Mutating a minibinder against an Orf172 domain protein

The starting design is a 63-residue minibinder modelled against a bacteriophage T5 Orf172 DNA-binding domain-containing protein from Sphingomonadales.

Target sequence: MARLTKAHLRYLKHHGIEPEEAFDASGLKRAEYRPRMKAEGKFVAYGVTPCHNGHALRNRYGNCIQCSPASIAFARRSELSGYLYLARSSGLGLIKVGFSSDDPDNRIYIANLDGYGGAWDWQICATVWADHAGAKEIAVHQSLSDFRAERAWIRNGTAIVSKELFDCDLAAAIGALSAHLTAKELQMIEYR

Starting binder: DIDDLMEDINNALFGSDDDDSSSSATRREAVSSFGESVTRYLTPRKYLITRYPDGSLAVEKLQ

The two are predicted to dock like this:
Amino acid sequence: MARLTKAHLRYLKHHGIEPEEAFDASGLKRAEYRPRMKAEGKFVAYGVTPCHNGHALRNRYGNCIQCSPASIAFARRSELSGYLYLARSSGLGLIKVGFSSDDPDNRIYIANLDGYGGAWDWQICATVWADHAGAKEIAVHQSLSDFRAERAWIRNGTAIVSKELFDCDLAAAIGALSAHLTAKELQMIEYR
Amino acid sequence: DIDDLMEDINNALFGSDDDDSSSSATRREAVSSFGESVTRYLTPRKYLITRYPDGSLAVEKLQ
């Protein structure tokens, strides 16, 4: 039976992970522990087969979090609940699909201050609080990938190209968002 | 499926070290696109993932 070692506890603490947040995957294969970890909202597992470097801490998808510390932040963001939102710029005729861990109005306020995508007229059209919102955001972007519209703008002297803008009507964006929501989440969408 | 998409993204970005002794072949290519140095990954489920220098991703599903 595998246990969290002192070294594991130090590593997890360094990354802001409490021992209770780690899943005991002892005797389980990835096909078994991945869905159970999702159901428990956990993104780090121990009691796993060691990686090629001998480490035995993995994220839910089997990546060694000691060899790839960046996989911790990615998995954490994917498990976060938060707001998915749709915003529209009438000036550009484009839809922005975003995620916010707090009030989406703050995100749009900042987008309008920064001139996101070369627009200062972003308005929220829909918001919804969702479980696994980070992963759902990626899925919505993928669903709308045929409509992706790149717009460049200058931020702090640097040219930036948007990856979150879509040349589609609002109905198409709502459809893509809705496809990734549970029945309860669908009922909670706030339209503006 | 969202979990399949997220698995393919994780394997592309952070490498595959399968604790079930299976291996997935994700093809990787470094390219220049519109003056940006980007990395493209084609995953086993035919997701085309583009990673930009700022760390952002664009994902599409090839059929």

The binder's first helix lies across the target's Tyr61, Phe74, Ala135, Ile138 and Ala139. The acidic loop after it reaches toward the target's Arg30, His52 and Arg58, while the binder's third and fourth strands meet the target around Gln142, Arg148 and Lys163.

All structures and effects here come from computation, not experiment. Each step mutates the parent sequence, meaning the best design so far, and is compared with it.

We begin with D20L/V59D. The binder's loop residue Asp20 hydrogen-bonds to the backbone of target Arg30, and its strand residue Val59 rests on target Gln142. With these mutations, the binder likely ranks far below the parent. No reliable pose emerges. Leucine cannot hydrogen-bond through its side chain and aspartate puts charge at a packing contact, so either could be responsible.

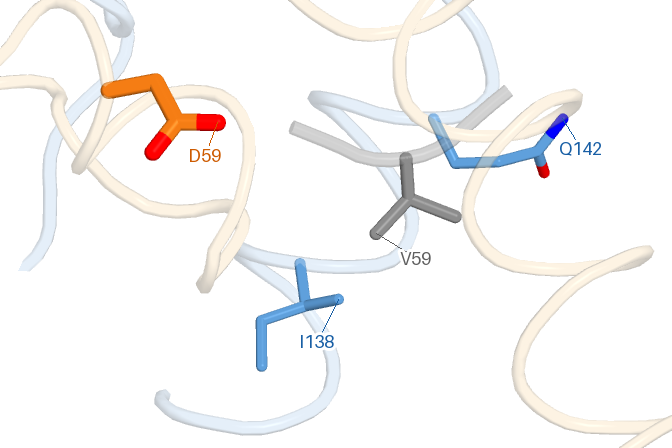
V59D overlaid on the parent's pose near target Ile138 and Gln142, with the old side chain gray, the new one orange and target residues blue. These views use one predicted model apiece and draw its polar contacts as dashes; the text follows the consensus of the predictions, so the two can differ.

I2M/M6V/F14Y alters the first helix. Binder Ile2 touches target Ala135, Lys136, Ala139 and His180; binder Met6 touches target Tyr61, Phe74, Ala135 and Ile138; and binder Phe14 lies against target Asn63, Ser68, Ala70, Ser71 and Phe74. Edited this way, the binder is predicted to bind much less strongly, and its placement is uncertain. Valine may be too short to replace methionine, though the mutations cannot be separated.

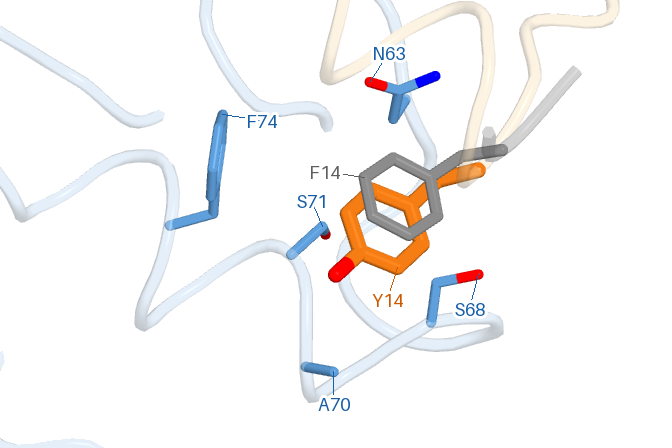
F14Y beside target Asn63, Ser68, Ala70, Ser71 and Phe74.

L5K/M6E replaces Met6 again, along with binder Leu5, which contacts target Ile138 and Ala139. The computed effect on binding is severely detrimental, leaving no trustworthy complex. Burying charges against a largely nonpolar patch probably costs too much lost hydration.

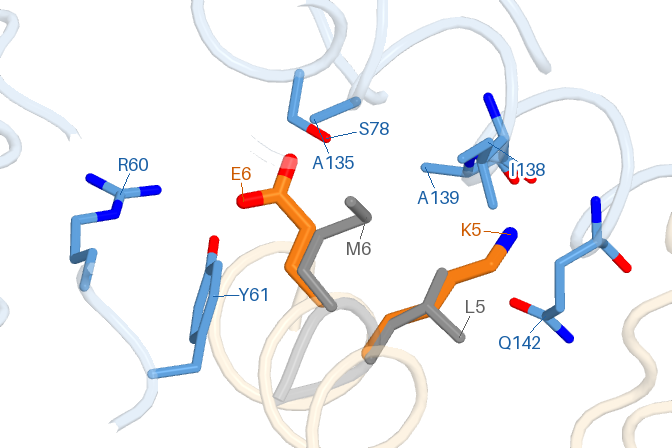
L5K/M6E overlaid on the parent's pose near target Tyr61, Ala135, Ile138 and Ala139.

M6I/F14V changes the binder's methionine and phenylalanine, which both touch target Phe74. Introducing the pair sharply lowers predicted affinity, and the model cannot place the binder confidently. Both replacements are hydrophobic, but they have less reach and branch near the backbone, which may spoil packing and strain the helix.

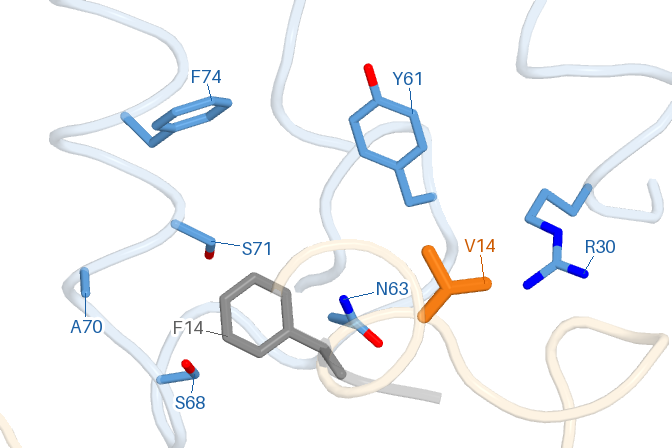
F14V among target Asn63, Ser68, Ala70, Ser71 and Phe74.

D3P/M6I/F14M revisits those positions and adds binder Asp3, which forms salt bridges with target Lys38 and Arg60. The model suggests this binder may well bind far less avidly, and offers no dependable pose. Losing the charge pairs and the aromatic ring could both contribute, as could shortening residue 6.

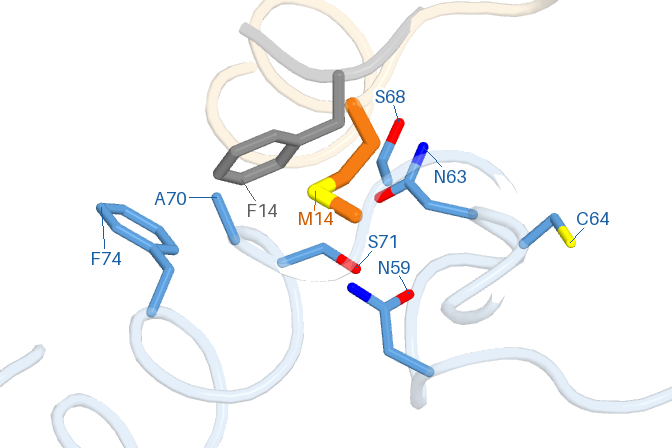
F14M overlaid on the parent's pose near target Asn63, Ser68, Ser71 and Phe74.

F14Y/S33P/I49L adds a hydroxyl to the binder's ring beside target Ser68 and Ser71, and changes its loop residue Ser33 and strand residue Ile49, neither in steady contact. This binder likely ranks above the parent, and it becomes the new parent sequence. Its Tyr14 retains contact with target Ser68, Ala70, Ser71 and Phe74, its Pro33 grazes target Glu150, and its Leu49 has no lasting contact. Binder Asp18 trades a salt bridge with target Arg30 for contacts at target Cys51 and His52.

Tyrosine may suit this partly polar surface, and proline may stiffen the loop, but neither is tested alone. Since tyrosine fits here, the earlier I2M/M6V/F14Y result more likely reflects its other mutations.

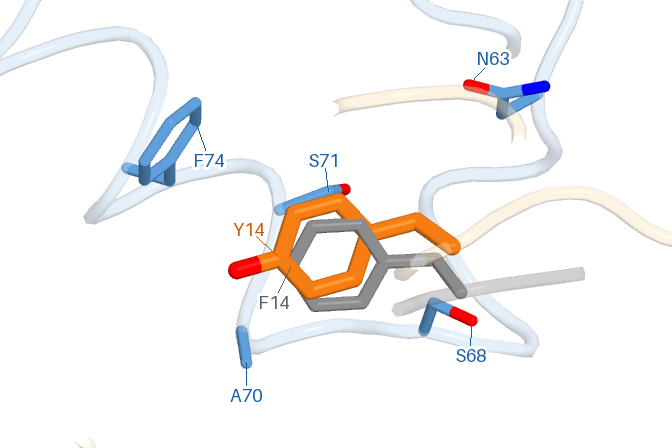
F14Y against target Ser68, Ala70, Ser71 and Phe74.

Next comes N10F/V31I/E60K. The binder's helical Asn10 hydrogen-bonds to target Asn59 and touches target Tyr61 and Phe74. On the binder's strands, Val31 has no steady contact and Glu60 only brushes target Gln142 and Ser145. So edited, the binder is expected to bind much less strongly. No convincing pose results, and the contacts do not identify the cause.

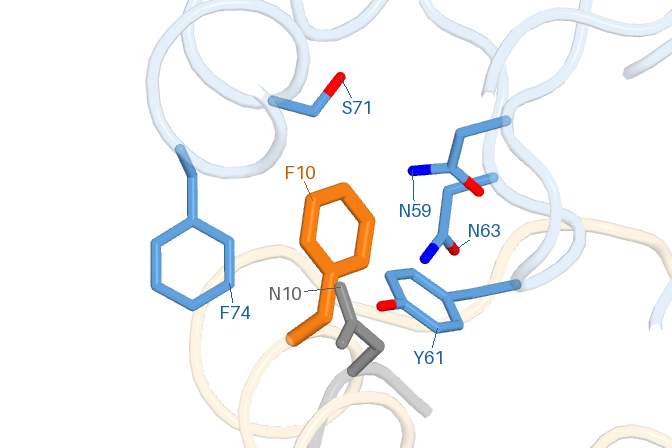
N10F near target Asn59, Tyr61 and Phe74.

M6I/N10Y/N11D changes the binder's Met6 and Asn10, both against target Phe74, and its Asn11, which hydrogen-bonds to target Asn63. The predicted effect is strongly detrimental, with no settled pose. Isoleucine at position 6 is again a suspect, although aspartate also removes the side-chain hydrogen-bond donor at position 11.

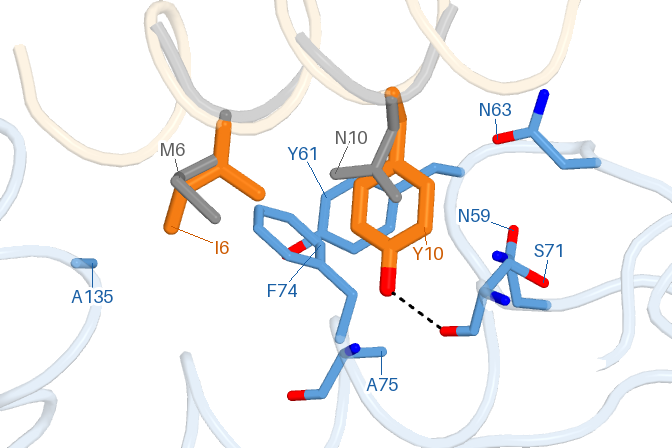
N10Y and M6I near target Asn59, Tyr61, Phe74 and Ala135.

N11L/Y14F/Y52Q replaces the same Asn11, restores the binder's original ring beside target Phe74, and changes binder Tyr52, a strand residue that hydrogen-bonds to target Glu150 and leans on target Lys163. Introducing these greatly lowers computed affinity and leaves the pose unresolved. Phenylalanine was compatible with the starting pose, so lost contacts at positions 11 or 52 are plausible causes.

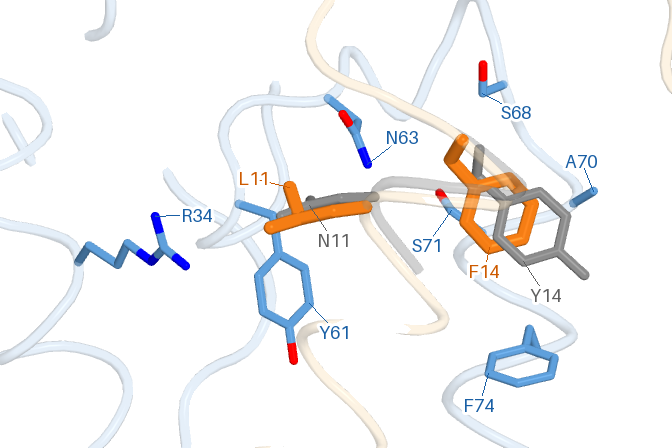
Y14F and N11L near target Asn63, Ser68, Ser71 and Phe74.

N10F/K46G pairs replacement of binder Asn10, beside target Asn59, Tyr61 and Phe74, with a change at binder Lys46, a strand residue without steady contact. By prediction, this binder may well bind about as before, so the parent stays. Its Phe10 loses the hydrogen bond but keeps both aromatic neighbors and reaches target Phe43 and Ala75. Extra packing perhaps offsets the lost bond.

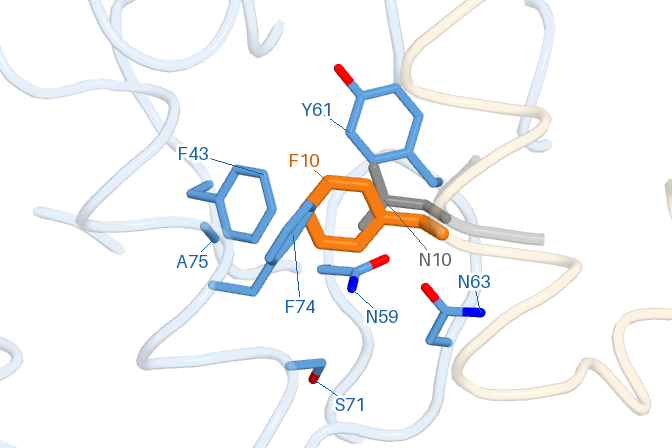
N10F among target Phe43, Tyr61, Phe74 and Ala75.

N10R/D18E changes Asn10 again and lengthens the binder's loop residue Asp18, which touches target Cys51 and hydrogen-bonds to the backbone of target His52. The binder likely ranks far below the parent, without a credible pose. Arginine may be unwelcome on an aromatic patch flanked by target Arg34 and Arg60, though the glutamate could also matter.

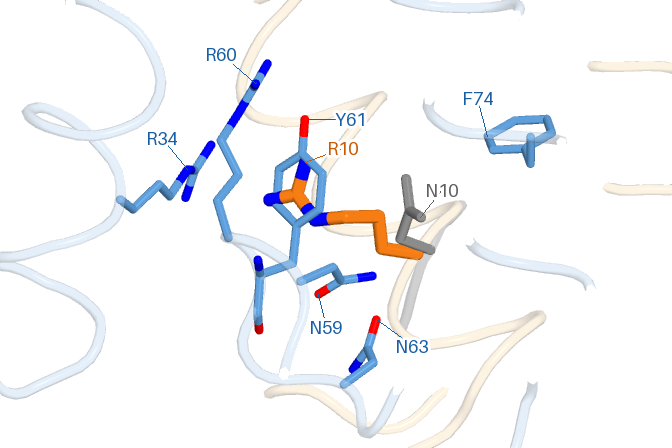
N10R overlaid on the parent's pose near target Arg34, Arg60, Tyr61 and Phe74.

D18K/V59M reverses the charge of that same aspartate and enlarges binder Val59, next to target Gln142. Edited thus, the binder is predicted to bind about as strongly, and the parent is retained. Binder Met59 additionally reaches target Ile138, while binder Lys18 sits near the like-charged target Arg30; these effects may cancel. Binder Asp17 takes over at target Cys51 and His52, suggesting that the loop can rearrange.

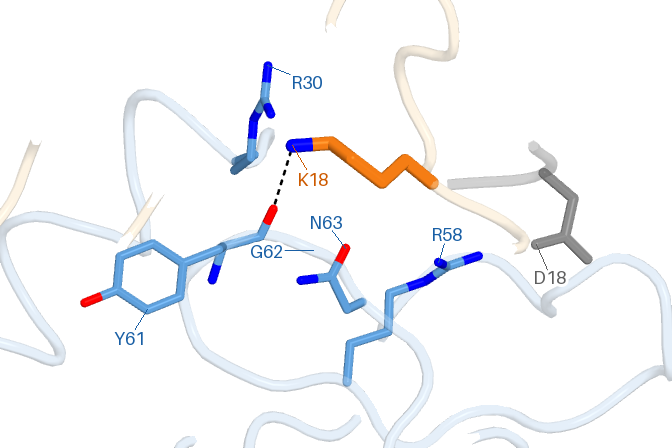
D18K near target Arg30, Arg58 and Asn63, with the parent overlaid on the new pose.

I9G/E60Q/K61D changes the binder's helical Ile9, which rests on target Phe74, and its strand residues Glu60 and Lys61, which only skim target Gln142 and Ser145. The computed effect is severely detrimental, and the binder finds no clear placement. Glycine removes a packing side chain and tends to destabilize helices, making it a plausible cause, though the strand mutations may contribute.

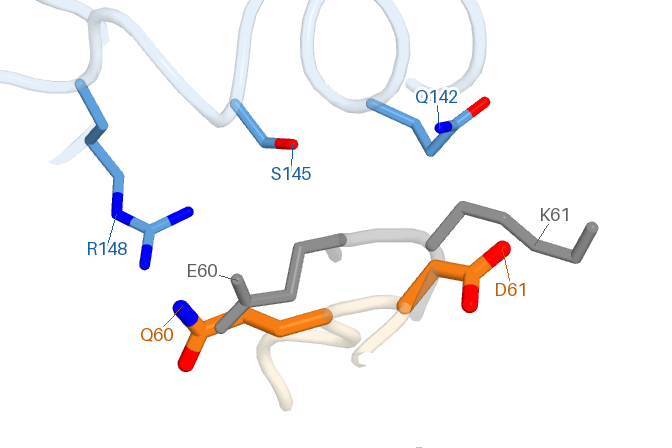
E60Q and K61D overlaid on the parent's pose near target Gln142, Ser145 and Arg148.

D18L/E60K changes the binder's Asp18, at target Cys51 and His52, and its Glu60, at the fringe of target Gln142 and Ser145. Introducing both raises predicted affinity, and this becomes the parent sequence. Binder Lys60 lies against target Ser145 and forms a salt bridge with target Asp146. Binder Leu18 touches target Asn63, binder Asp17 again covers target Cys51 and His52, and binder Asn10 loses its hydrogen bond. Complementing Asp146 is an attractive explanation, but the leucine may share the credit, and E60K did not rescue N10F/V31I/E60K.

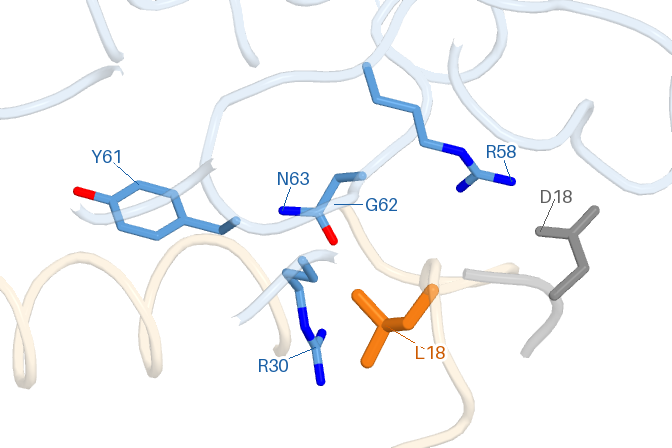
D18L near target Arg30, Arg58 and Asn63, with the previous parent overlaid on the new pose.

N10F/K46G is now applied to this parent, where binder Asn10 only packs against target Tyr61 and Phe74 and binder Lys46 still lacks a steady partner. The model suggests the binder may well bind much as before, so neither mutation is kept. Binder Phe10 adds target Phe43, Ser71 and Ala75 to its neighbors. With no hydrogen bond to lose this time, that trade cannot be the whole explanation; the extra packing may be worth little, or glycine may weaken the strand.

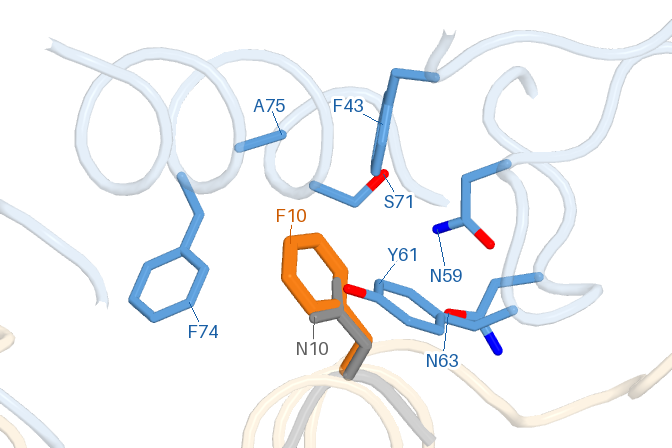
N10F among target Phe43, Tyr61, Ser71, Phe74 and Ala75.

L18D/R51Q restores aspartate in place of binder Leu18, beside target Asn63, and changes binder Arg51, a strand residue with no lasting target contact. This binder likely ranks far below the parent, and its pose is uncertain. Earlier parents accommodated Asp18, so the contacts do not explain the drop. Leucine may matter more in this background, or Arg51 may support the binder's own fold.

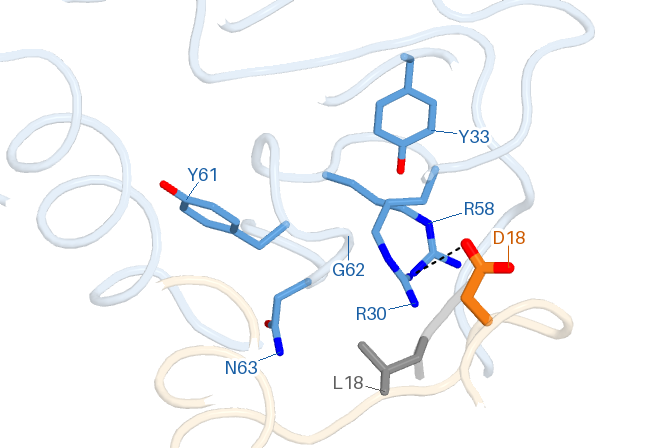
L18D near target Arg30, Tyr33, Arg58 and Asn63.

The best design overall carries F14Y/D18L/S33P/I49L/E60K. It ranks far above the starting design, and its predicted interface is confident.

Final binder: DIDDLMEDINNALYGSDLDDSSSSATRREAVSPFGESVTRYLTPRKYLLTRYPDGSLAVKKLQ

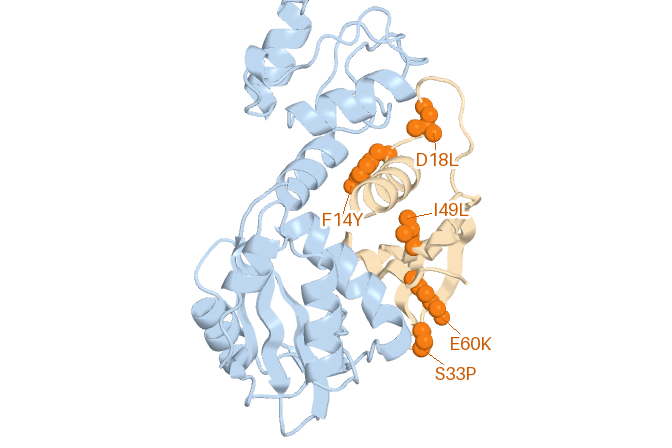
The whole final complex, with the target pale blue, the binder pale orange and side chains that differ from the start as orange spheres.

The predictions favor a binder whose first helix presents nonpolar side chains at positions 2, 5, 6 and 9 to the target's Phe74, Ala135, Ile138 and Ala139. Methionine looks safest at 6, since every variant replacing it ranks far lower, though always with other mutations. Position 14 appears to need an aromatic ring, with tyrosine in the best design, while position 10 accepts asparagine or phenylalanine.

Around this core, the predictions favor matched polar partners. Acidic binder residues at 3, 4 and 7 meet target Arg34 and Arg60, binder Asn11 bonds to target Asn63, and binder aspartates at 17, 19 and 20 engage target His52, Tyr33 and Arg30, with leucine at 18. On the strands, the favored arrangement keeps Tyr52 by target Glu150, a nonpolar residue at 59 by target Gln142, and lysine at 60 by target Asp146. The models argue against charges at positions 5, 6, 10 or 59, shorter branched residues at 6 or 14, and glycine or proline in the binding helix, although each warning comes from mutations tested in combination.